The target is an Antitoxin Xre/MbcA/ParS-like toxin-binding domain-containing protein from Gammaproteobacteria.

Target sequence: MAQHNKSEVTLEALEAEIADLIDDPALREEWLNTKIPILESKTPKSYFHTPSDRTRLMQVVLEMKFGEIA

Starting minibinder sequence: MARRRRARMVRIRRPVEIPGYGPARPWIIRNPDGKLWALLTYRDPEPPPGITMIDRNGEIRRARSWRDSPPLEPVEIAEALRAAFEEAERRLQ

In silico complex, binder last:
């Protein structure tokens, strides 16, 4: 069966979820450019480029927002 | 007031000295149920492996590598973060 991309995390959806967590634009930009150990010491912004990377970052953001039940 | 229904994050600008790891820059996240977690980040050079998220009681979420046991017990790290958690709690009220 062909991949439907229904579950693909778009950049728009990812950015919206991050903005919900961090509503200050300056703080949000700072976080996006900070190396985060849980992201293998890469910046969140480096995860914007591919669907699989966006999916991983979305999972981390949801875990930050909701704890272990993200 | 109504319960918090969305998570929020603040940055504690004053670095917190974590014995064994040096100064950390905590980002404190308040979950919708009110629980606080600290996400620890470090400035360059690359931070040592270890605890990435810890709550006020020393419960750890998302240790990067188990082989990299911290030189402190998790509760000692949580205690070092006490002032950061208290500041975040005031700012998120």
């Amino acid at each position: 069966m062909a991949q439907h991309n229904k579950s693909e995390v778009t950049l728009e959806a990812l950015e919206a979820e991050i903005a919900d967590l961090i509503d200050d634009p300056a703080l949000r930009e700072e976080w996006l450019n900070t190396k985060i150990p849980i992201l293998e010491s890469k910046t969140p912004k480096s995860y914007f480029h591919t669907p699989s990377d966006r999916t991983r970052l979305m999972q981390v953001v949801l875990e930050m927002k909701f704890g272990e039940i993200a | 007031m109504a319960r918090r229904r969305r998570a929020r994050m603040v940055r504690i600008r004053r670095p917190v000295e974590i014995p064994g790891y040096g100064p950390a820059r905590p980002w404190i996240i308040r979950n919708p149920d009110g629980k606080l977690w600290a996400l620890l980040t470090y400035r360059d050079p690359e931070p040592p492996p270890g605890i990435t998220m810890i709550d006020r009681n020393g419960e750890i979420r998302r240790a990067r590598s188990w082989r990299d046991s911290p030189p402190l017990e998790p509760v000692e790290i949580a205690e070092a973060l006490r002032a950061a958690f208290e500041e975040a709690e005031r700012r998120l009220q």

All structures and binding effects here are computed predictions rather than measurements.

Q: With the starting design as the reference, what does R13->K + R61->E do? Binder loop residue R13 forms a salt bridge with target E30, and strand residue R61 hydrogen-bonds to the target backbone at E63 and G67.

A: The variant ranks worse. K13 has no steady partner, and E61 sits near the equally negative target E63. Lost polar contacts and charge repulsion may both contribute.

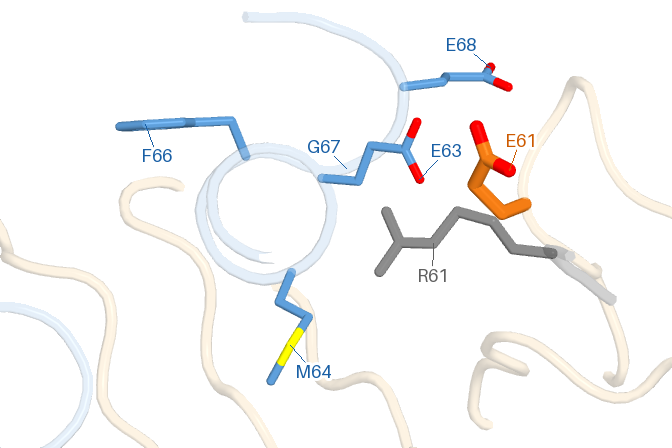
R61->E is shown near target E63 and G67, with the old side chain gray, the new one orange and target residues blue. Throughout, dashed lines are the polar contacts of just the one model drawn; the description keeps to bonds found in a majority of the models.

Q: What follows from I29->V + T41->H? On neighbouring binder strands, I29 rests against target M64 and T41 against target T34.

A: Predicted affinity falls sharply. The shorter V29 only grazes target L21 and M64, while H41 meets target I36. The binder shifts, and despite new contacts elsewhere, its M9 loses both packing and a backbone hydrogen bond with target L21. The altered side-chain sizes probably disturb how the sheet sits.

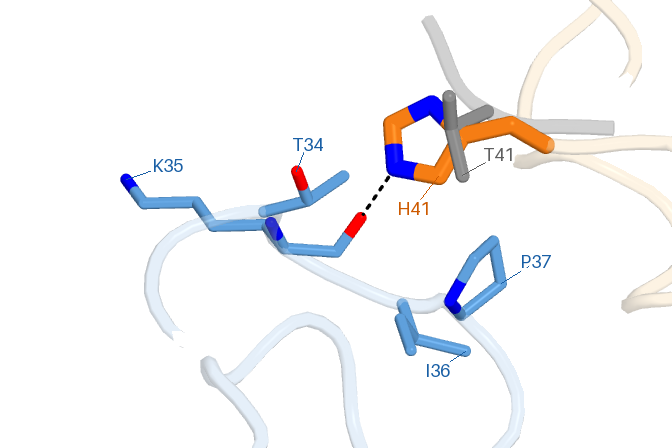
T41->H is shown beside target T34, K35, I36 and P37.

Q: How does M53->E + R61->F fare? Binder strand residue M53 lies against target M64, and R61 bonds to the target backbone at E63 and G67.

A: It ranks far worse. Both new residues contact target I69, F61 also reaches target A70, and binder M9 loses its backbone bond. Replacing a hydrophobic contact with a charge, and a hydrogen-bond donor with a ring, plausibly rearranges the interface.

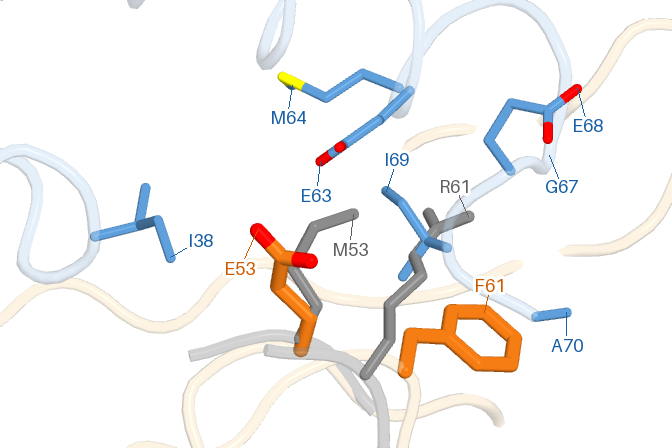
M53->E + R61->F appears with target E63, M64, G67, I69 and A70.

Q: What about M53->I alone, at the same contact with target M64?

A: The modelled interface deteriorates. I53 makes no lasting target contact, and the backbone bond from binder M9 to target L21 disappears. Isoleucine is hydrophobic too, but it may lack methionine's flexible reach.

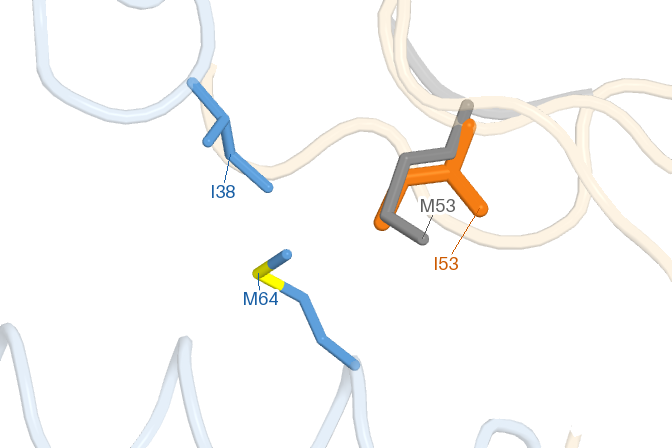
M53->I is drawn with target I38 and M64.

Q: Binder strand residue R62 leans on target I38 and pairs with target E63. What does R62->E do?

A: The ranking is essentially unchanged, and the reference is kept. E62 holds neither contact, which suggests that this salt bridge contributes little.

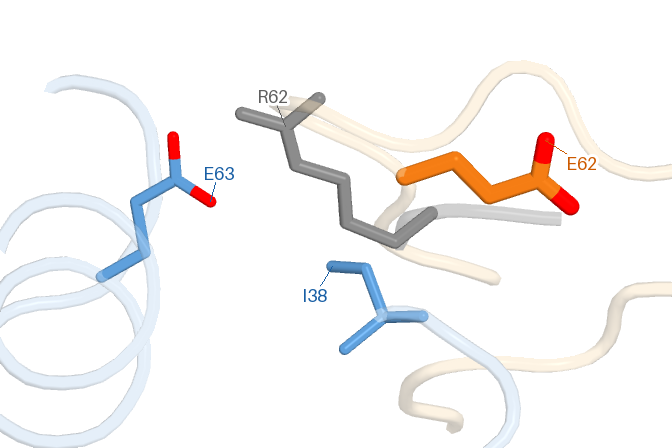
R62->E is shown near target I38 and E63.

Q: Binder strand residue W37 has no consistent target contact. What happens with W37->D?

A: The variant underperforms badly in silico, and it cannot be placed reliably on the target. Direct contacts do not explain this. A small acid in place of a large aromatic ring may unsettle the binder's sheet.

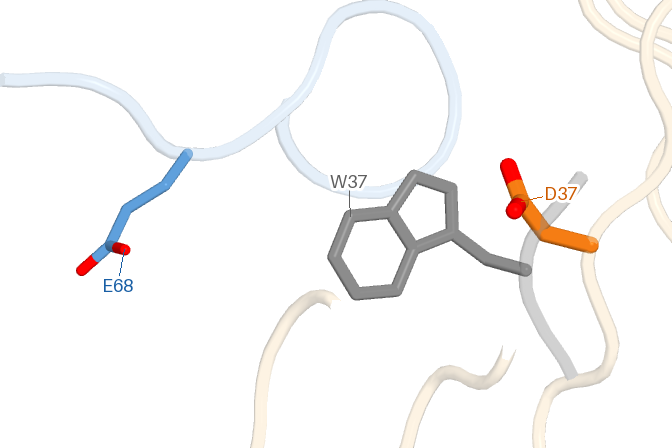
W37->D appears with target E68.

Q: What is the effect of R6->N + D44->L, both in binder loops? R6 forms salt bridges with target D20 and D23, while D44 has no steady target partner.

A: Predicted affinity falls steeply, and no dependable binding arrangement emerges. Neutral asparagine cannot keep the salt bridges, but a change in the loop around L44 could also be responsible.

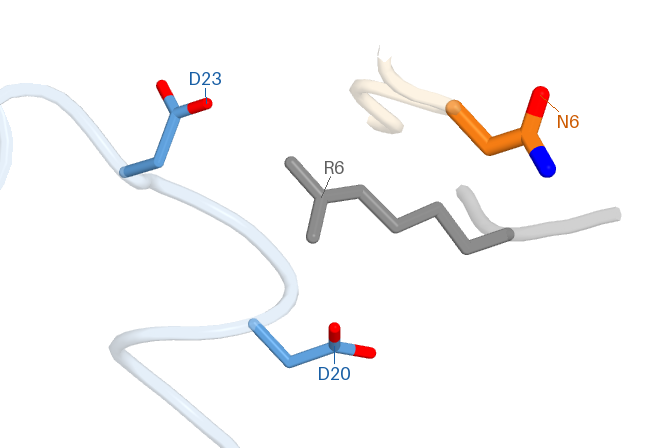
R6->N is overlaid on the reference pose near target D20 and D23.

Q: How does D44->G + R62->E compare? Binder D44 makes no regular target contact, whereas R62 touches target I38 and E63.

A: It ranks worse. G44 gains no contact, and E62 only brushes target E63. Because R62->E alone is neutral, suspicion falls on the glycine, which may loosen its loop, or on the combination.

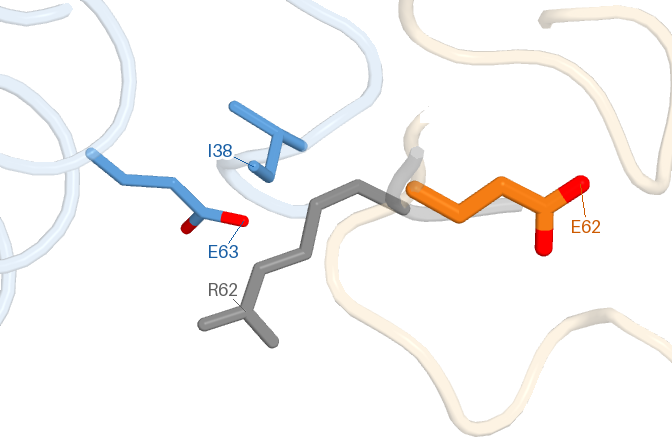
The R62->E replacement is drawn beside target I38 and E63.

Q: What comes of R13->F + L40->F? Binder R13 pairs with target E30, and strand residue L40 grazes target P37.

A: The modelled interface deteriorates severely, leaving the binder's placement uncertain. Phenylalanine cannot form the salt bridge, and extra bulk at position 40 may fit poorly, but the effects cannot be separated.

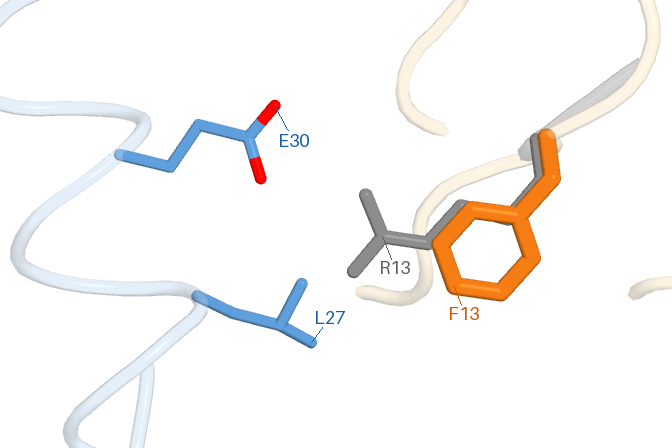
R13->F is shown with target L27 and E30.

Q: And N31->F + L40->Q? Binder strand residue N31 lightly touches target M64 through G67, as L40 does target P37.

A: This variant ranks far worse and has no well-defined position on the target. The faint original contacts offer little explanation. The ring might crowd the target, or glutamine might weaken the binder's own hydrophobic packing.

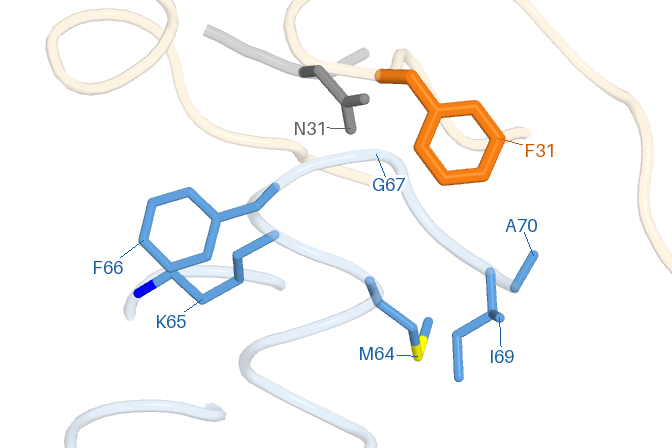
N31->F appears alongside target M64, K65, F66 and G67.

Q: Binder strand residue R8 forms a salt bridge with target D23, and D44 has no steady target contact. What does R8->K + D44->P bring?

A: Predicted affinity falls. K8 keeps the bridge and adds a hydrogen bond to the backbone of target D20, while P44 gains nothing, so the contacts do not account for the loss. Proline may distort the loop.

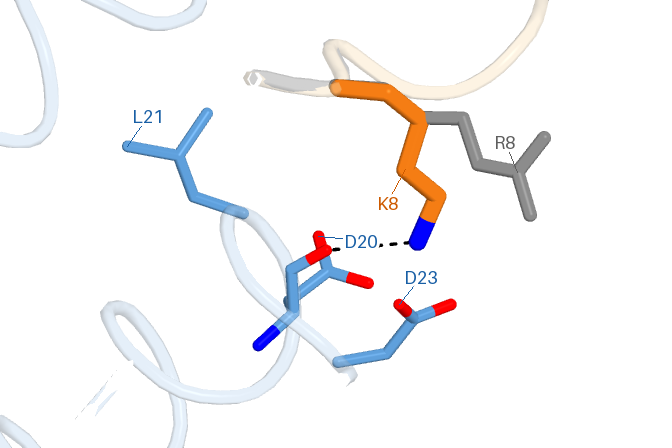
R8->K is shown near target D20, L21 and D23.

Q: What happens with L40->I + R64->E? Binder L40 skims target P37, while loop residue R64 hydrogen-bonds to that proline's backbone and rests against target E40.

A: The variant underperforms in silico. I40 behaves much like leucine, but E64 keeps only a faint contact, with target I38, and binder M9 loses its hold on target L21. Swapping a long hydrogen-bond donor for an acid is a plausible cause, though it is not isolated here.

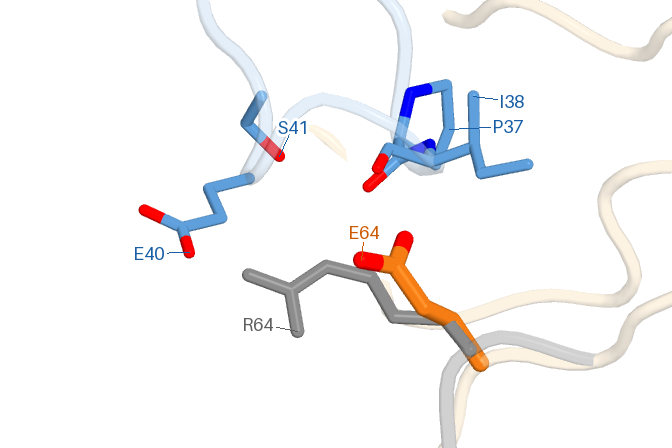
R64->E is drawn with target P37, I38, E40 and S41.

Q: How does M9->I + I29->L fare? Binder strand residue M9 nestles among target L21, I22, W31 and M64 and shares a backbone hydrogen bond with L21. Binder I29 also touches target M64.

A: It ranks worse. L29 preserves its contact, but I9 retains only target I22. A shorter, branched side chain probably fills this hydrophobic patch less well.

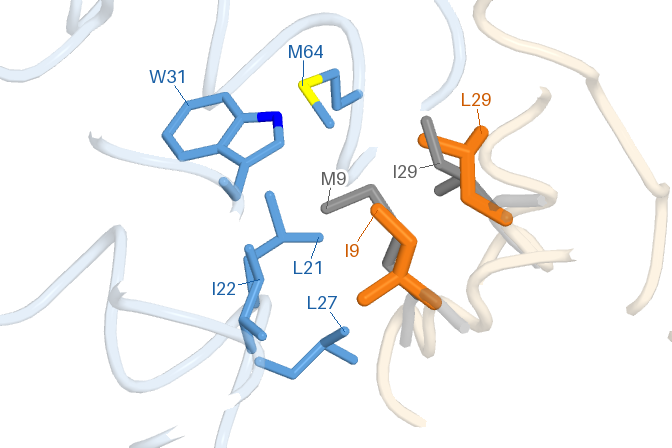
M9->I + I29->L appears among target L21, I22, W31 and M64.

Q: Binder loop residue P32 sits against target F66, and strand residue T52 against target P37 and I38. What does P32->S + T52->A do?

A: Predicted affinity rises, and this variant becomes the reference. S32 keeps the F66 contact and hydrogen-bonds to the backbone of target K65, while A52 still touches I38. Unlike proline, serine has a backbone NH to donate, which may explain the gain, although A52 could contribute.

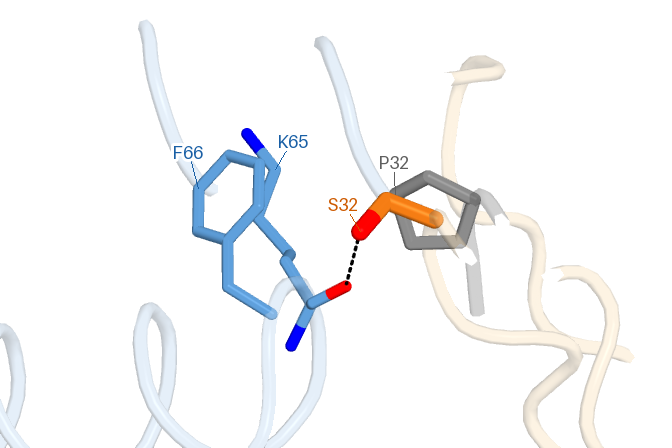
P32->S is shown beside target K65 and F66.

Q: What about R11->K, at a binder strand position that forms a salt bridge with target E30?

A: It outperforms the reference in silico and takes its place. K11 keeps the bridge, while binder L39 now meets target M64 and binder R61 settles against target G67. The slimmer cation may let the sheet sit more snugly.

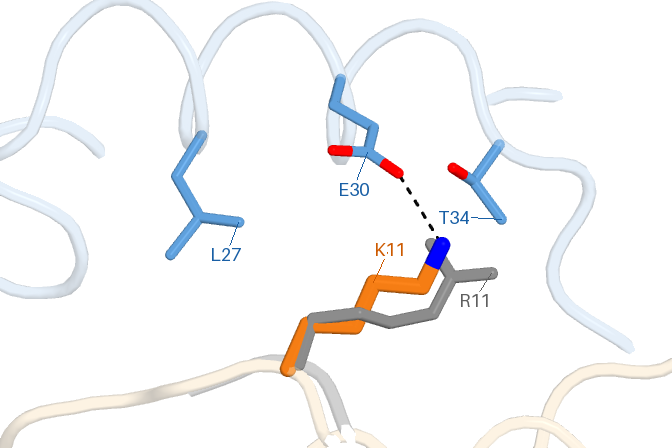
R11->K is drawn with target L27, E30 and T34.

Q: What does L40->I do alone, given binder L40's glancing contact with target P37?

A: Predicted affinity holds about level, and the replacement is not kept. I40 touches the proline just as lightly, so either aliphatic side chain seems acceptable.

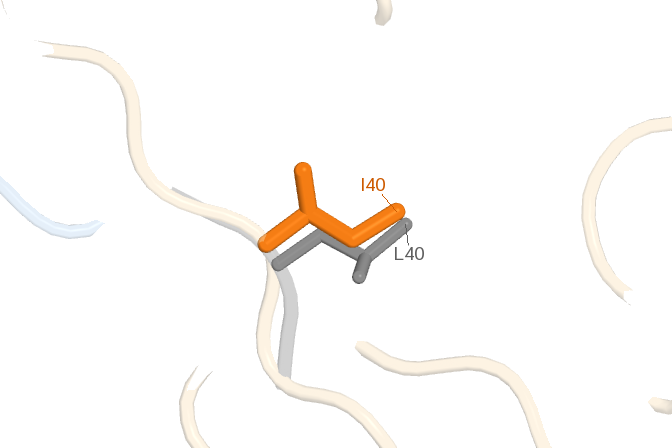
L40->I is shown with no target residue close enough to draw.

Q: How does R13->H + Y42->F compare? In the binder's loops, R13 pairs with target E30 and Y42 has no stable target contact.

A: The modelled interface deteriorates. Neither new residue engages the target steadily, and binder L39 and R61 lose their packing against target M64 and G67, respectively. Histidine, short and mostly neutral, is probably a poor partner for E30, though losing the tyrosine hydroxyl may also matter.

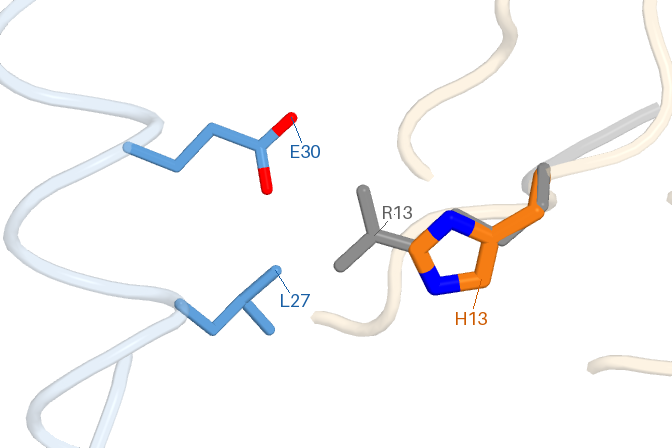
R13->H appears near target L27 and E30.

Q: What follows from R8->Y + L40->E? Binder R8 pairs with target D23, and L40 brushes target P37.

A: The variant ranks far worse, with no trustworthy placement on the target. It removes a positive charge and adds a negative one against a largely acidic site, and it also gives up a hydrophobic strand residue. Any of these could be the cause.

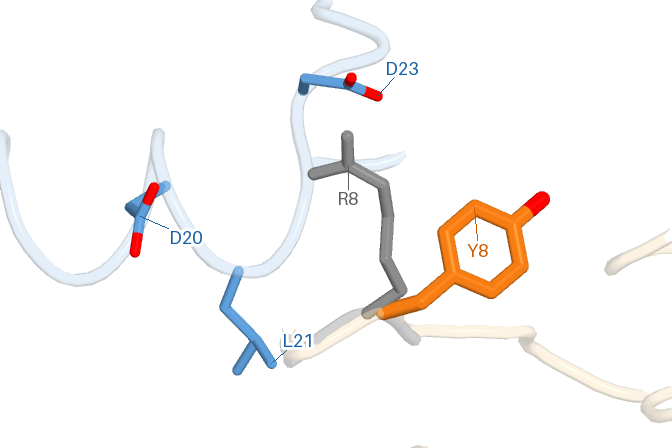
R8->Y is overlaid on the reference pose beside target D20, L21 and D23.

Q: What is the effect of N31->R + L39->Q? Binder N31 skims target M64, K65 and G67, while strand residue L39 lies against target I36 and M64.

A: The modelled interface improves, and both replacements are kept. R31 rests along target K65 and G67. Q39 retains leucine's contacts and adds a hydrogen bond to target W31. Binder W37 now touches target M64 and G67 and bonds to the M64 backbone, although binder M9 and R61 lose their packing there. The longer arginine and the new hydrogen bonds probably share the credit.

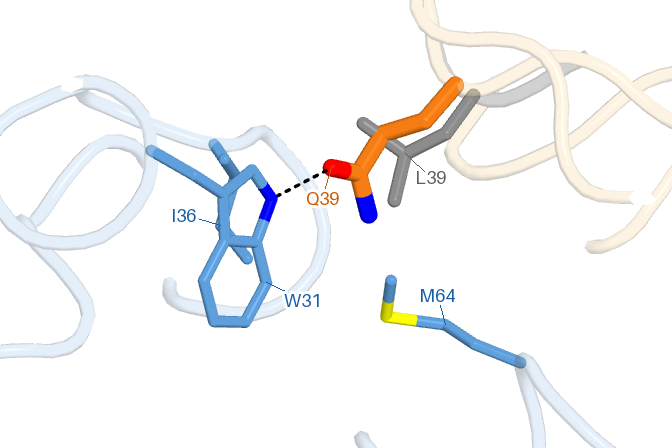
L39->Q is shown with target W31, I36 and M64.

The best design overall carries R11->K + N31->R + P32->S + L39->Q + T52->A. It ranks far better than the start, and its interface is predicted with confidence.

Final sequence: MARRRRARMVKIRRPVEIPGYGPARPWIIRRSDGKLWAQLTYRDPEPPPGIAMIDRNGEIRRARSWRDSPPLEPVEIAEALRAAFEEAERRLQ

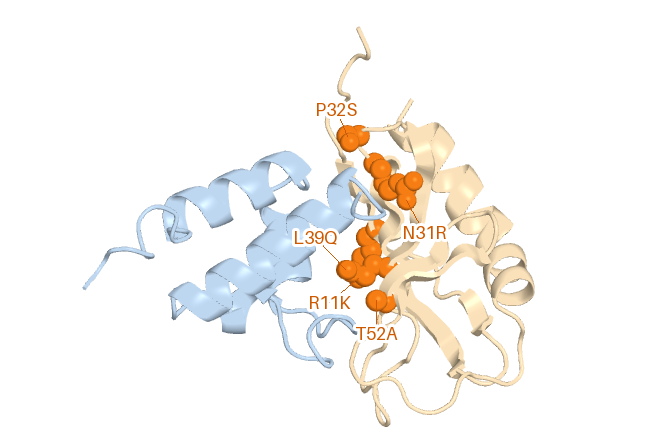
The final complex has the target in pale blue and the binder in pale orange, with side chains that differ from the start as orange spheres.

The predictions favor a hydrophobic centre, with a flexible methionine at binder position 9 against target L21, I22 and W31, an aromatic W27 over target L27, E30 and W31, and I29 against target M64. Around it they favor hydrogen bonds from binder M9, S32 and W37 to the target backbone at L21, K65 and M64, and from binder Q39 to target W31. A long R31 and a small A52 also suit the binder, though each arrives with a second replacement. Positive side chains at binder positions 6, 11 and 61 complement target D20, E30 and E63, whereas the salt bridge from binder R62 appears dispensable.

The predictions disfavor aspartate at binder position 37, isoleucine at 53, and changes that break M9's backbone bond. With less certainty, since the evidence comes from paired replacements, they also argue against replacing binder R13 or D44, placing acids at 61 or 64, and putting aromatic or polar side chains at 40.